# A nanobody against the helical face of a P-II nitrogen regulator

A glutamate stood out from an alanine-rich helical surface of the target, a P-II family nitrogen regulator from Actinomycetota, and the starting nanobody's CDR2 loop gathered around it.

Target sequence: MMKIEAVVVRDRVETVMEAVEAATGHVGVTVIEAVGHGREKGITHEYRGRVFESRFLPKALMTFVVRDELADAVIEAIADAARTGHENGDGICWMTPVSGVTHNRTGAPLEEKEPA

Starting nanobody: QVQLVESGGGLVQAGGSLRLSCAASGSTDGISLIGWYRQAPGKQRDFLAVITKRGNAAYADSVKGRFTISRDNAKNTAYLQMNSLKVEDTAVYYCAAYDKERKGSRYWGQGTQVTVSS

Predicted complex (target, then binder):
């Protein structure tokens, strides 16, 4: 199986999830939301206690586990869905081979057996 | 903006083959995925297969090894080759196109009937 991870613009999370569902018919996803870009709390310039020295862009880390034969279609679907048309900041996606993927409820291998 | 037209459905005996076509027209530049779904009477629409612009394909387990999706980007057409057909494959078959800029929706064709007789 392949673990596919993608860093995307936060506003694209739903679009990317829809594209992966369209590419696989059904898939679970884990999303970790992140904020931070440069010095969001570096130097305080006070106007009613607000900091105005840096801007950050909302991002998300999305994680999918898919069968090996689906991985190329899923990577392409993610990259296309994450693309905003801006010059940069659209993120990256990658795959990592994984073994021992286990269904937590049953302890069974996810790829080979799924209990009824 | 995008119109999808399915063709190639019909009546076939179990064990037989059919090839479905899905021709896309209109503003097709944003289409990233073209897929096939089916709906049997009284059932929900089921995913079958999808193909990307680069030709990467994915299949539902129920049709893997029997169905093959392909795509001709120059013609904006996707194909579904269906082999070893079973009575359970009887359904209306729909083409769908996914455009990443069209939130919450896909373009759908009108469907083509496939009937597999024993």
């Amino acid at each position: 199986m392949m673990k596919i991870e993608a860093v995307v613009v936060r506003d694209r999370v739903e679009t990317v999830m829809e594209a992966v569902e369209a590419a696989t018919g059904h898939v679970g996803v884990t999303v970790i939301e992140a904020v931070g870009h440069g010095r969001e709390k570096g130097i305080t310039h006070e106007y009613r206690g607000r900091v105005f020295e840096s801007r950050f862009l909302p991002k998300a880390l999305m994680t999918f586990v898919v069968r090996d034969e689906l991985a190329d279609a899923v990577i392409e679907a993610i990259a296309d869905a994450a693309r905003t048309g801006h010059e940069n900041g659209d993120g990256i996606c990658w795959m990592t081979p994984v073994s021992g993927v286990t269904h937590n409820r049953t302890g069974a291998p996810l790829e080979e057996k799924e209990p009824a | 903006q995008v119109q999808l037209v399915e063709s190639g459905g019909g009546l076939v005996q179990a064990g037989g083959s059919l090839r479905l076509s899905c021709a896309a027209s209109g503003s097709t530049d944003g289409i990233s995925l073209i897929g096939w779904y089916r709906q049997a009477p009284g059932k929900q629409r089921d995913f079958l297969a999808v193909i990307t612009k680069r030709g990467n394909a994915a299949y539902a387990d129920s049709v893997k090894g029997r169905f093959t999706i392909s795509r001709d980007n120059a013609k904006n057409t996707a194909y579904l080759q269906m082999n070893s057909l079973k009575v359970e494959d009887t359904a209306v078959y729909y083409c769908a196109a996914y455009d990443k800029e069209r939130k919450g929706s896909r373009y759908w064709g009108q469907g083509t009937q496939v009937t597999v007789s024993s």

That glutamate was E76. Nearby, the binder's L33 lay on target alanines A19, A22, A23 and A77, while CDR3 reached toward target R12 and R83. Numbering runs sequentially along each chain, not by an antibody scheme. Every structure and every verdict on binding here was computed from a predicted interface, not measured.

## The alanine patch and the surrounding loops

Round 1 tried Y98F in CDR3, where the tyrosine rested on target E18 and A19 and hydrogen-bonded to the backbone of T15. The variant was a better predicted binder and became the working design. Phenylalanine gave up the bond, kept the packing and also reached target A22. A plain aromatic ring probably suited these small methyl groups better than one carrying a hydroxyl.

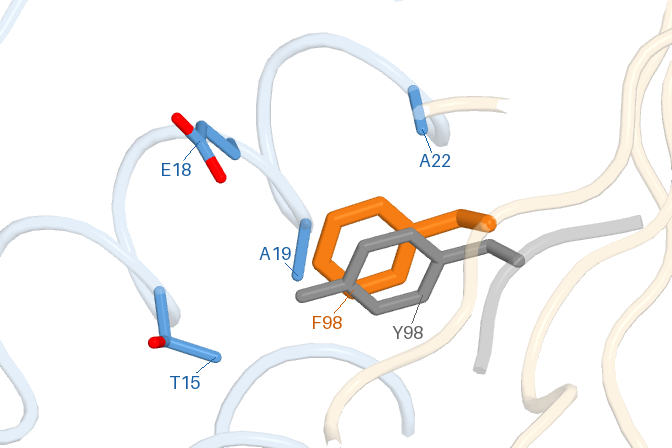
Y98F, with the old side chain gray, the new one orange, and target T15, E18, A19 and A22 blue. Each close-up shows one of several predicted models, with close polar atoms joined by dashes; some don't hold up in repeat predictions, and the text doesn't count them.

Round 2 made the CDR2 swap N56V. The asparagine lay against target D72 and A73 and hydrogen-bonded to E76. Predicted binding hardly changed, and the swap was not kept. Valine preserved the packing but not the bond, while binder K53 lost its backbone bond to E76 and binder S32 left target D80. The amide appeared dispensable.

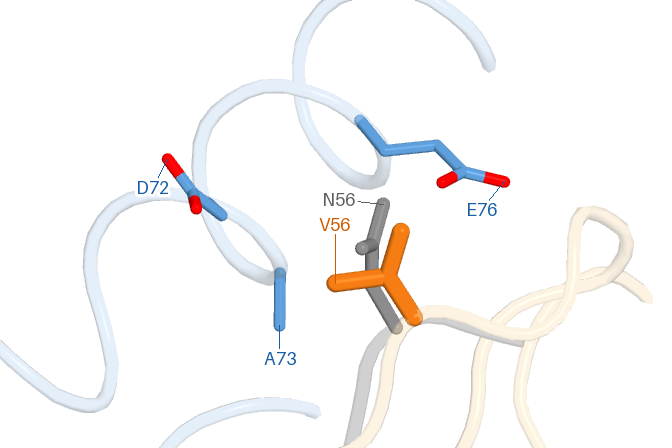
N56V beside target D72, A73 and E76.

In round 3, G104H replaced a CDR3 glycine whose backbone bonded to target E18. By the model, binding was about as likely as before, so glycine stayed. Histidine found no steady partner, and binder E101 lost its salt bridge to target R12. Binder S105 picked up a bond to E18, which may have compensated.

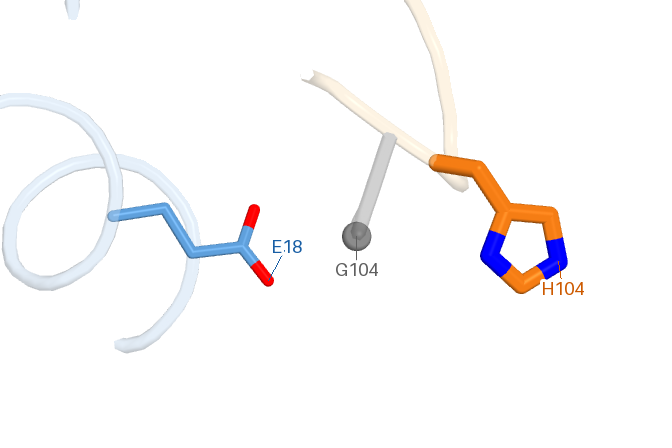
G104H near target E18.

Round 4 combined K53R, K103P and R106K. The backbone of K53 bonded to target E76, while in CDR3 K103 grazed target E18 and R106 leaned on target A22. This design was expected to be a weaker binder and was dropped. R53 kept the backbone bond and P103 met target T15, but K106 made no lasting contact. Uncovering A22 or stiffening the loop could have been responsible.

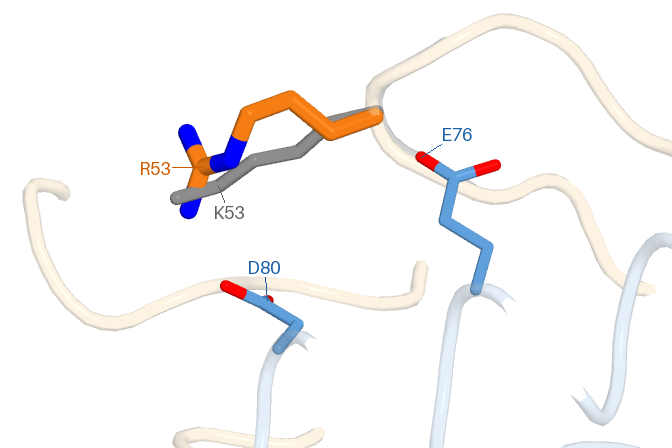
K53R with target E76 and D80.

Round 5 brought in S32F, A58Y and G104R. S32 in CDR1 touched target D80, A58 in CDR2 skimmed target A23, L70 and A73, and G104 had its backbone bond to target E18. The result was a far poorer predicted binder and was discarded. It could not be placed reliably on the target. Three small residues had become large, so crowding was plausible, though no single swap could be blamed.

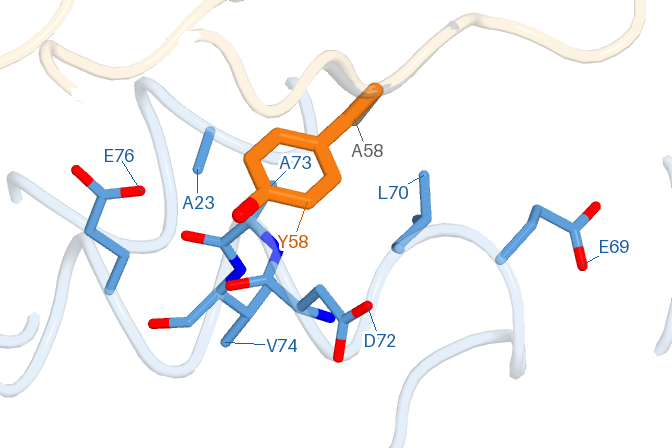
A58Y laid onto the earlier design's pose, among target A23, E69, L70, D72, A73, V74 and E76.

## CDR2 at E76 and CDR3 at A22

Round 6 tested T52N, R54H and R106Y. T52 sat against target A73 and E76 and hydrogen-bonded to the latter. R54 touched the same glutamate and bonded to it through its backbone, and R106 covered target A22. The set was computed to be strongly unfavorable and was not kept. No dependable binding geometry emerged, leaving disruption around E76 as only a possible explanation.

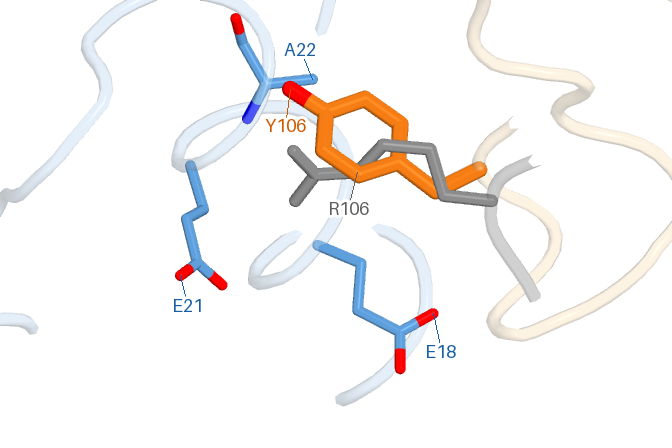
R106Y with target E18, E21 and A22.

Round 7 joined R106Y to T52I and N56Q, changing the arginine on target A22 along with the threonine and asparagine that bonded to target E76. The model made this variant far less likely to bind, and the working design stood. Again its placement was uncertain. Both this round and the previous one replaced T52 and introduced Y106, so they could not separate those effects.

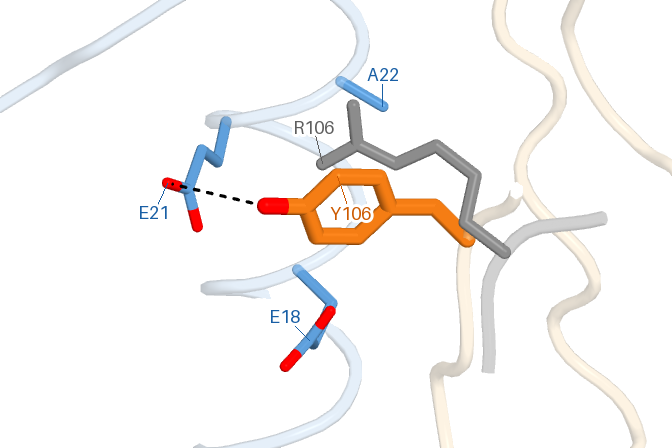
Target E18, E21 and A22 around R106Y.

## The charged rim at D80, R83 and R12

Round 8 made the single swap K100S. This CDR3 lysine lay on target D80 and A81 and bonded to the D80 backbone, with its charge close to target R83. The serine version was expected to be a stronger binder and was carried forward. It kept the packing, although the hydrogen bond and binder E101's bridge to target R12 disappeared. Relief of repulsion from R83 probably outweighed those losses.

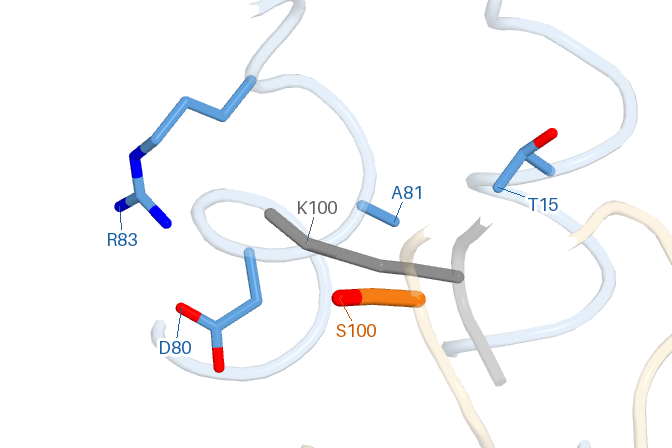
K100S among target T15, D80, A81 and R83.

Round 9 introduced I34M, K53R and S100P. I34 in CDR1 had no steady target contact, the K53 backbone bonded to target E76, and S100 rested on target D80 and A81. Together they were computed to be favorable, and all three entered the working design. M34 still had no steady partner, R53 added a salt bridge to D80, and P100 retained only A81, while binder E101 regained target R12. The charge pairs or a stiffer CDR3 may have helped.

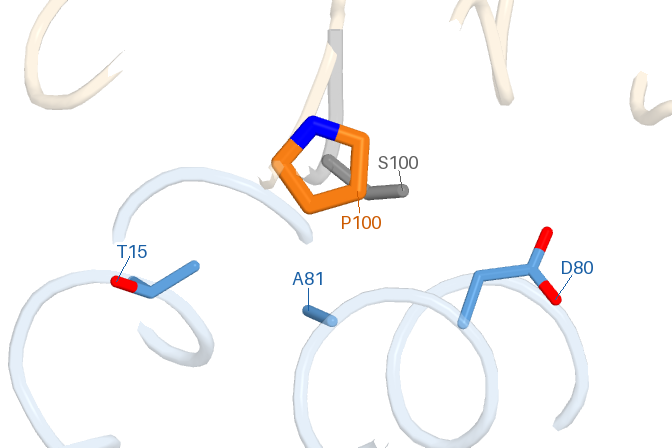
S100P with target T15, D80 and A81.

In round 10, K103R changed a CDR3 lysine that by then had no consistent contact. The variant was about an equal predicted binder and was set aside. Arginine lay against target T15 and hydrogen-bonded to it, perhaps gaining only enough to pay for ordering a long side chain.

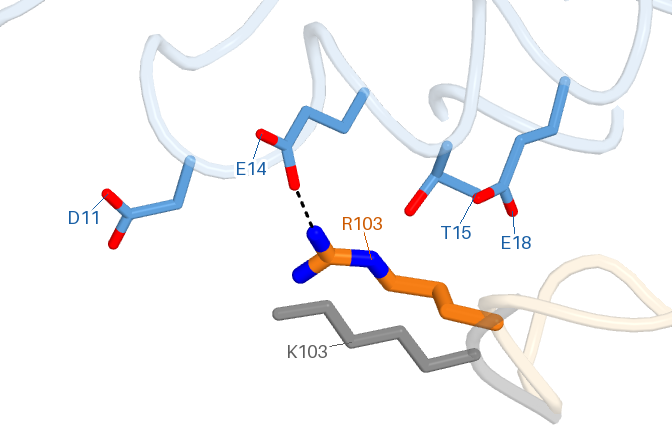
K103R near target D11, E14, T15 and E18.

Round 11 combined S32V, Y59D and G104W. S32 touched target D80, and the backbones of Y59 in CDR2 and G104 bonded to target R67 and E18, respectively. A poorer predicted binder resulted and was not retained. V32 and D59 preserved their contacts, but W104 had no stable hold and binder R53 lost its bridge to D80. The aspartate formed no salt bridge with R67, so there seemed little to offset the losses.

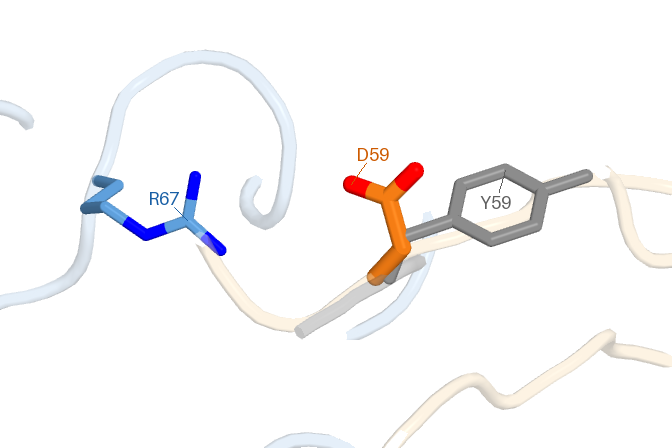
Y59D beside target R67.

## The two central helices

Round 12 returned to N56V in the updated design, where the asparagine still touched target D72 and A73 and bonded to E76. The swap was again computed to be roughly neutral and was left out. Valine kept the packing, while its own bond to E76 and that of the binder's R53 backbone were absent. Covering A73 seemed to be enough at this position.

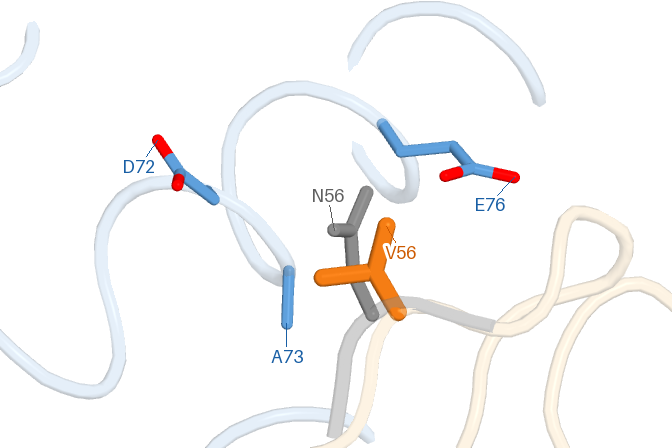
N56V against target D72, A73 and E76.

Round 13 tried the reversion R53K. The arginine had a backbone bond to target E76 and a salt bridge to D80. Expected binding strength was much the same, and arginine stayed. Lysine kept only the backbone bond, suggesting that the bridge was worth little and that K53R alone did not explain round 9.

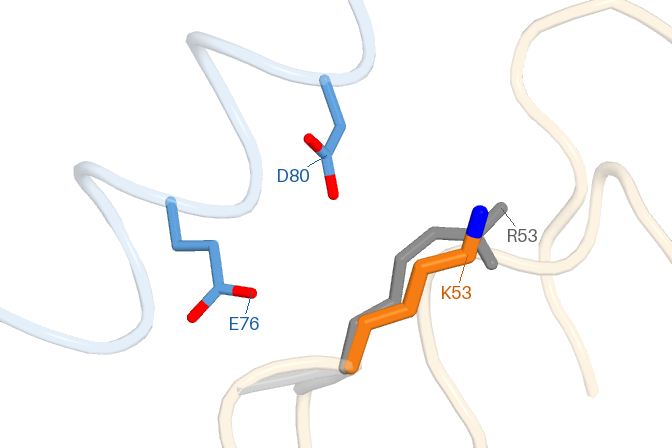
R53K beside target E76 and D80.

Round 14 made V50I, Y59V and F98N. V50 in CDR2 sat on target A23, the Y59 backbone bonded to target R67, and F98 spanned target E18, A19 and A22. The design was expected to be a far weaker binder and was dropped. I50 and V59 maintained their contacts and binder S32 gained a bond to target D80, but N98 reached only A22. Trading a broad ring for a small polar amide was the likeliest cause, although it was not tested alone.

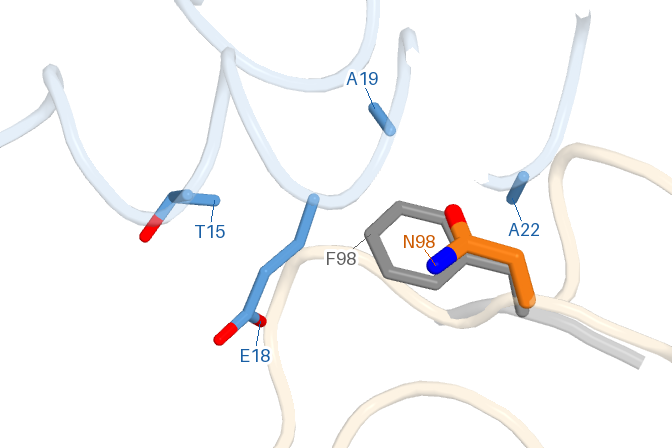
F98N with target T15, E18, A19 and A22.

Round 15 changed only T52V, at the threonine that lay against target A73 and E76 and hydrogen-bonded to the glutamate. By the model, binding became far less likely, so threonine remained. Valine, nearly the same shape, kept the packing but had no hydroxyl to offer, and the binder's R53 backbone also lost E76. The carboxylate was probably left against a methyl group where it needed a donor. Losing T52 may likewise have hurt rounds 6 and 7.

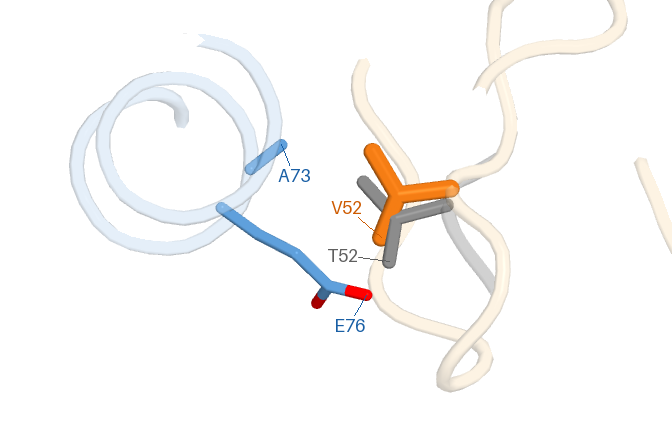
T52V against target A73 and E76.

Round 16 tested R54K, N56H and F98Y. R54 and N56 both bonded to target E76, and F98 covered target E18, A19 and A22. The combination was computed to be unfavorable and was not adopted. All three replacements kept those contacts, and Y98 added a bond to the A19 backbone, but the binder's framework F47 came away from target A23, T24 and G25. That loss may have mattered, as may the restored hydroxyl, given round 1.

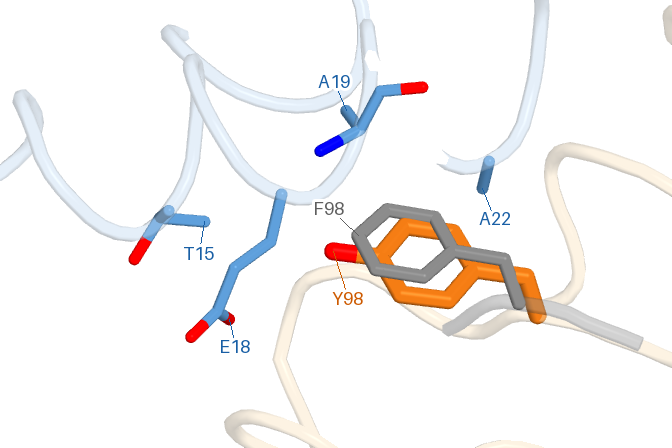
F98Y among target T15, E18, A19 and A22.

## The framework edge and the CDR3 tip

Round 17 put N56V together with A58G and G104P. N56 touched target D72 and A73 and bonded to E76, A58 now rested on target L70, and the G104 backbone bonded to target E18. This was a better predicted binder and became the working design. V56 kept only its packing, G58 brushed target E69 and L70, P104 had no steady contact, and the binder's R53 backbone released E76. The framework gained contacts, however, with Y37 meeting target G25, F47 meeting L70 and K64 meeting E69. Since N56V alone had been neutral, glycine may have allowed a closer approach or proline may have steadied CDR3, but neither was isolated.

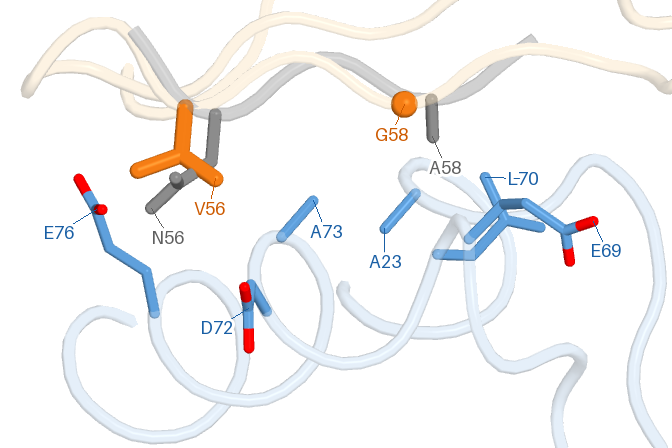
N56V and A58G with target A23, E69, L70, D72, A73 and E76.

Round 18 tried A57P, E101D and S105T. A57 in CDR2 lightly touched target E69, E101 paired with target R12, and S105 bonded to target E18. The model found binding about equally likely, and nothing was carried forward. P57 only grazed target E69 and A73, while D101 and T105 preserved their interactions, presumably because they offered the same functional groups.

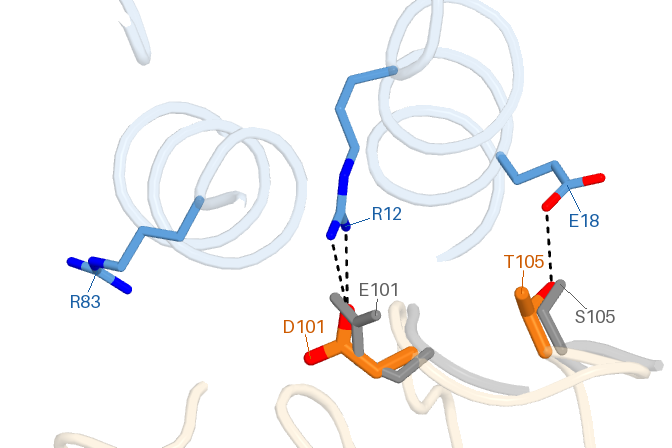
E101D and S105T near target R12, E18 and R83.

Round 19 combined E101D, R102P and R106K in CDR3. E101 bridged to target R12, R102 had no regular partner, and R106 lay on target A22. The swaps were computed to be about neutral, leaving the working design unchanged. D101 kept the bridge, P102 remained unengaged, and K106 just reached target E21 and A22. Binder P104 settled onto target T15 and E18 as binder S105 lost its bond to E18, possibly an even trade.

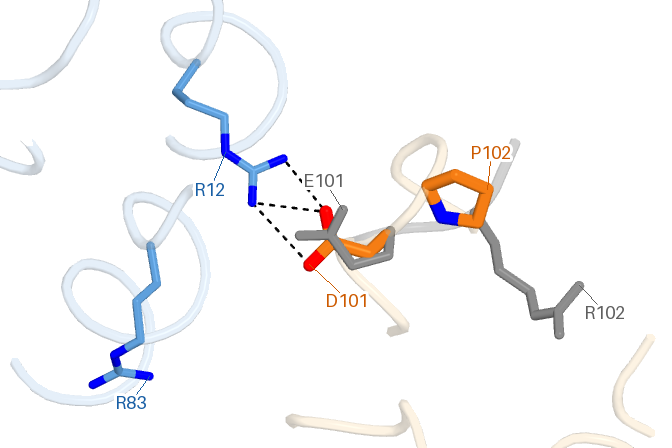
E101D and R102P with target R12 and R83.

## The whole interface

The best design came from round 17 and was a far better predicted binder than the start. It carried I34M, K53R, N56V, A58G, Y98F, K100P and G104P.

Final nanobody: QVQLVESGGGLVQAGGSLRLSCAASGSTDGISLMGWYRQAPGKQRDFLAVITRRGVAGYADSVKGRFTISRDNAKNTAYLQMNSLKVEDTAVYYCAAFDPERKPSRYWGQGTQVTVSS

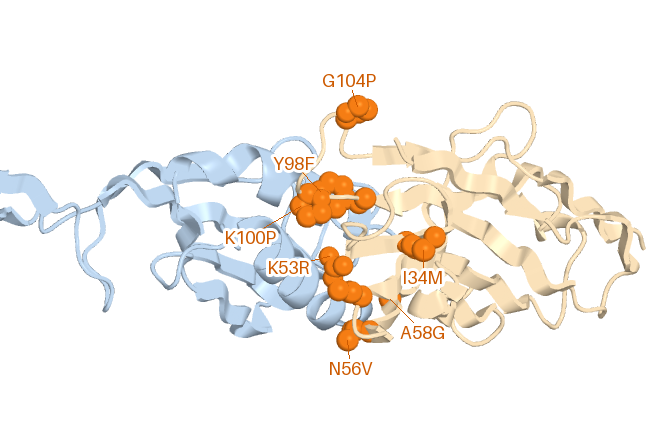
The final complex, with the target pale blue, the binder pale orange and the side chains that differ from the start as orange spheres.

The predictions favored a compact hydrogen-bond donor, threonine, at binder position 52, holding target E76 alongside the backbone of binder R54. They also favored a nonpolar aromatic ring at 98 over target E18, A19 and A22. Binder L33, F47, V50 and R106 completed the cover of the alanine-rich surface, though their individual worth was not established. Position 100 did better with a small uncharged residue, and glycine at 58 with proline at 104 was favored in combination with valine at 56.

The rim was more tolerant in the model, accepting lysine or arginine at binder 53, asparagine or valine at 56, and either acid at 101 opposite target R12. Extra polar contacts there brought little. The predictions argued against removing the hydroxyl at 52, adding polarity at 98 or placing a positive charge at 100 beside target R83 and, less certainly, against enlarging 32, 58 and 104 together.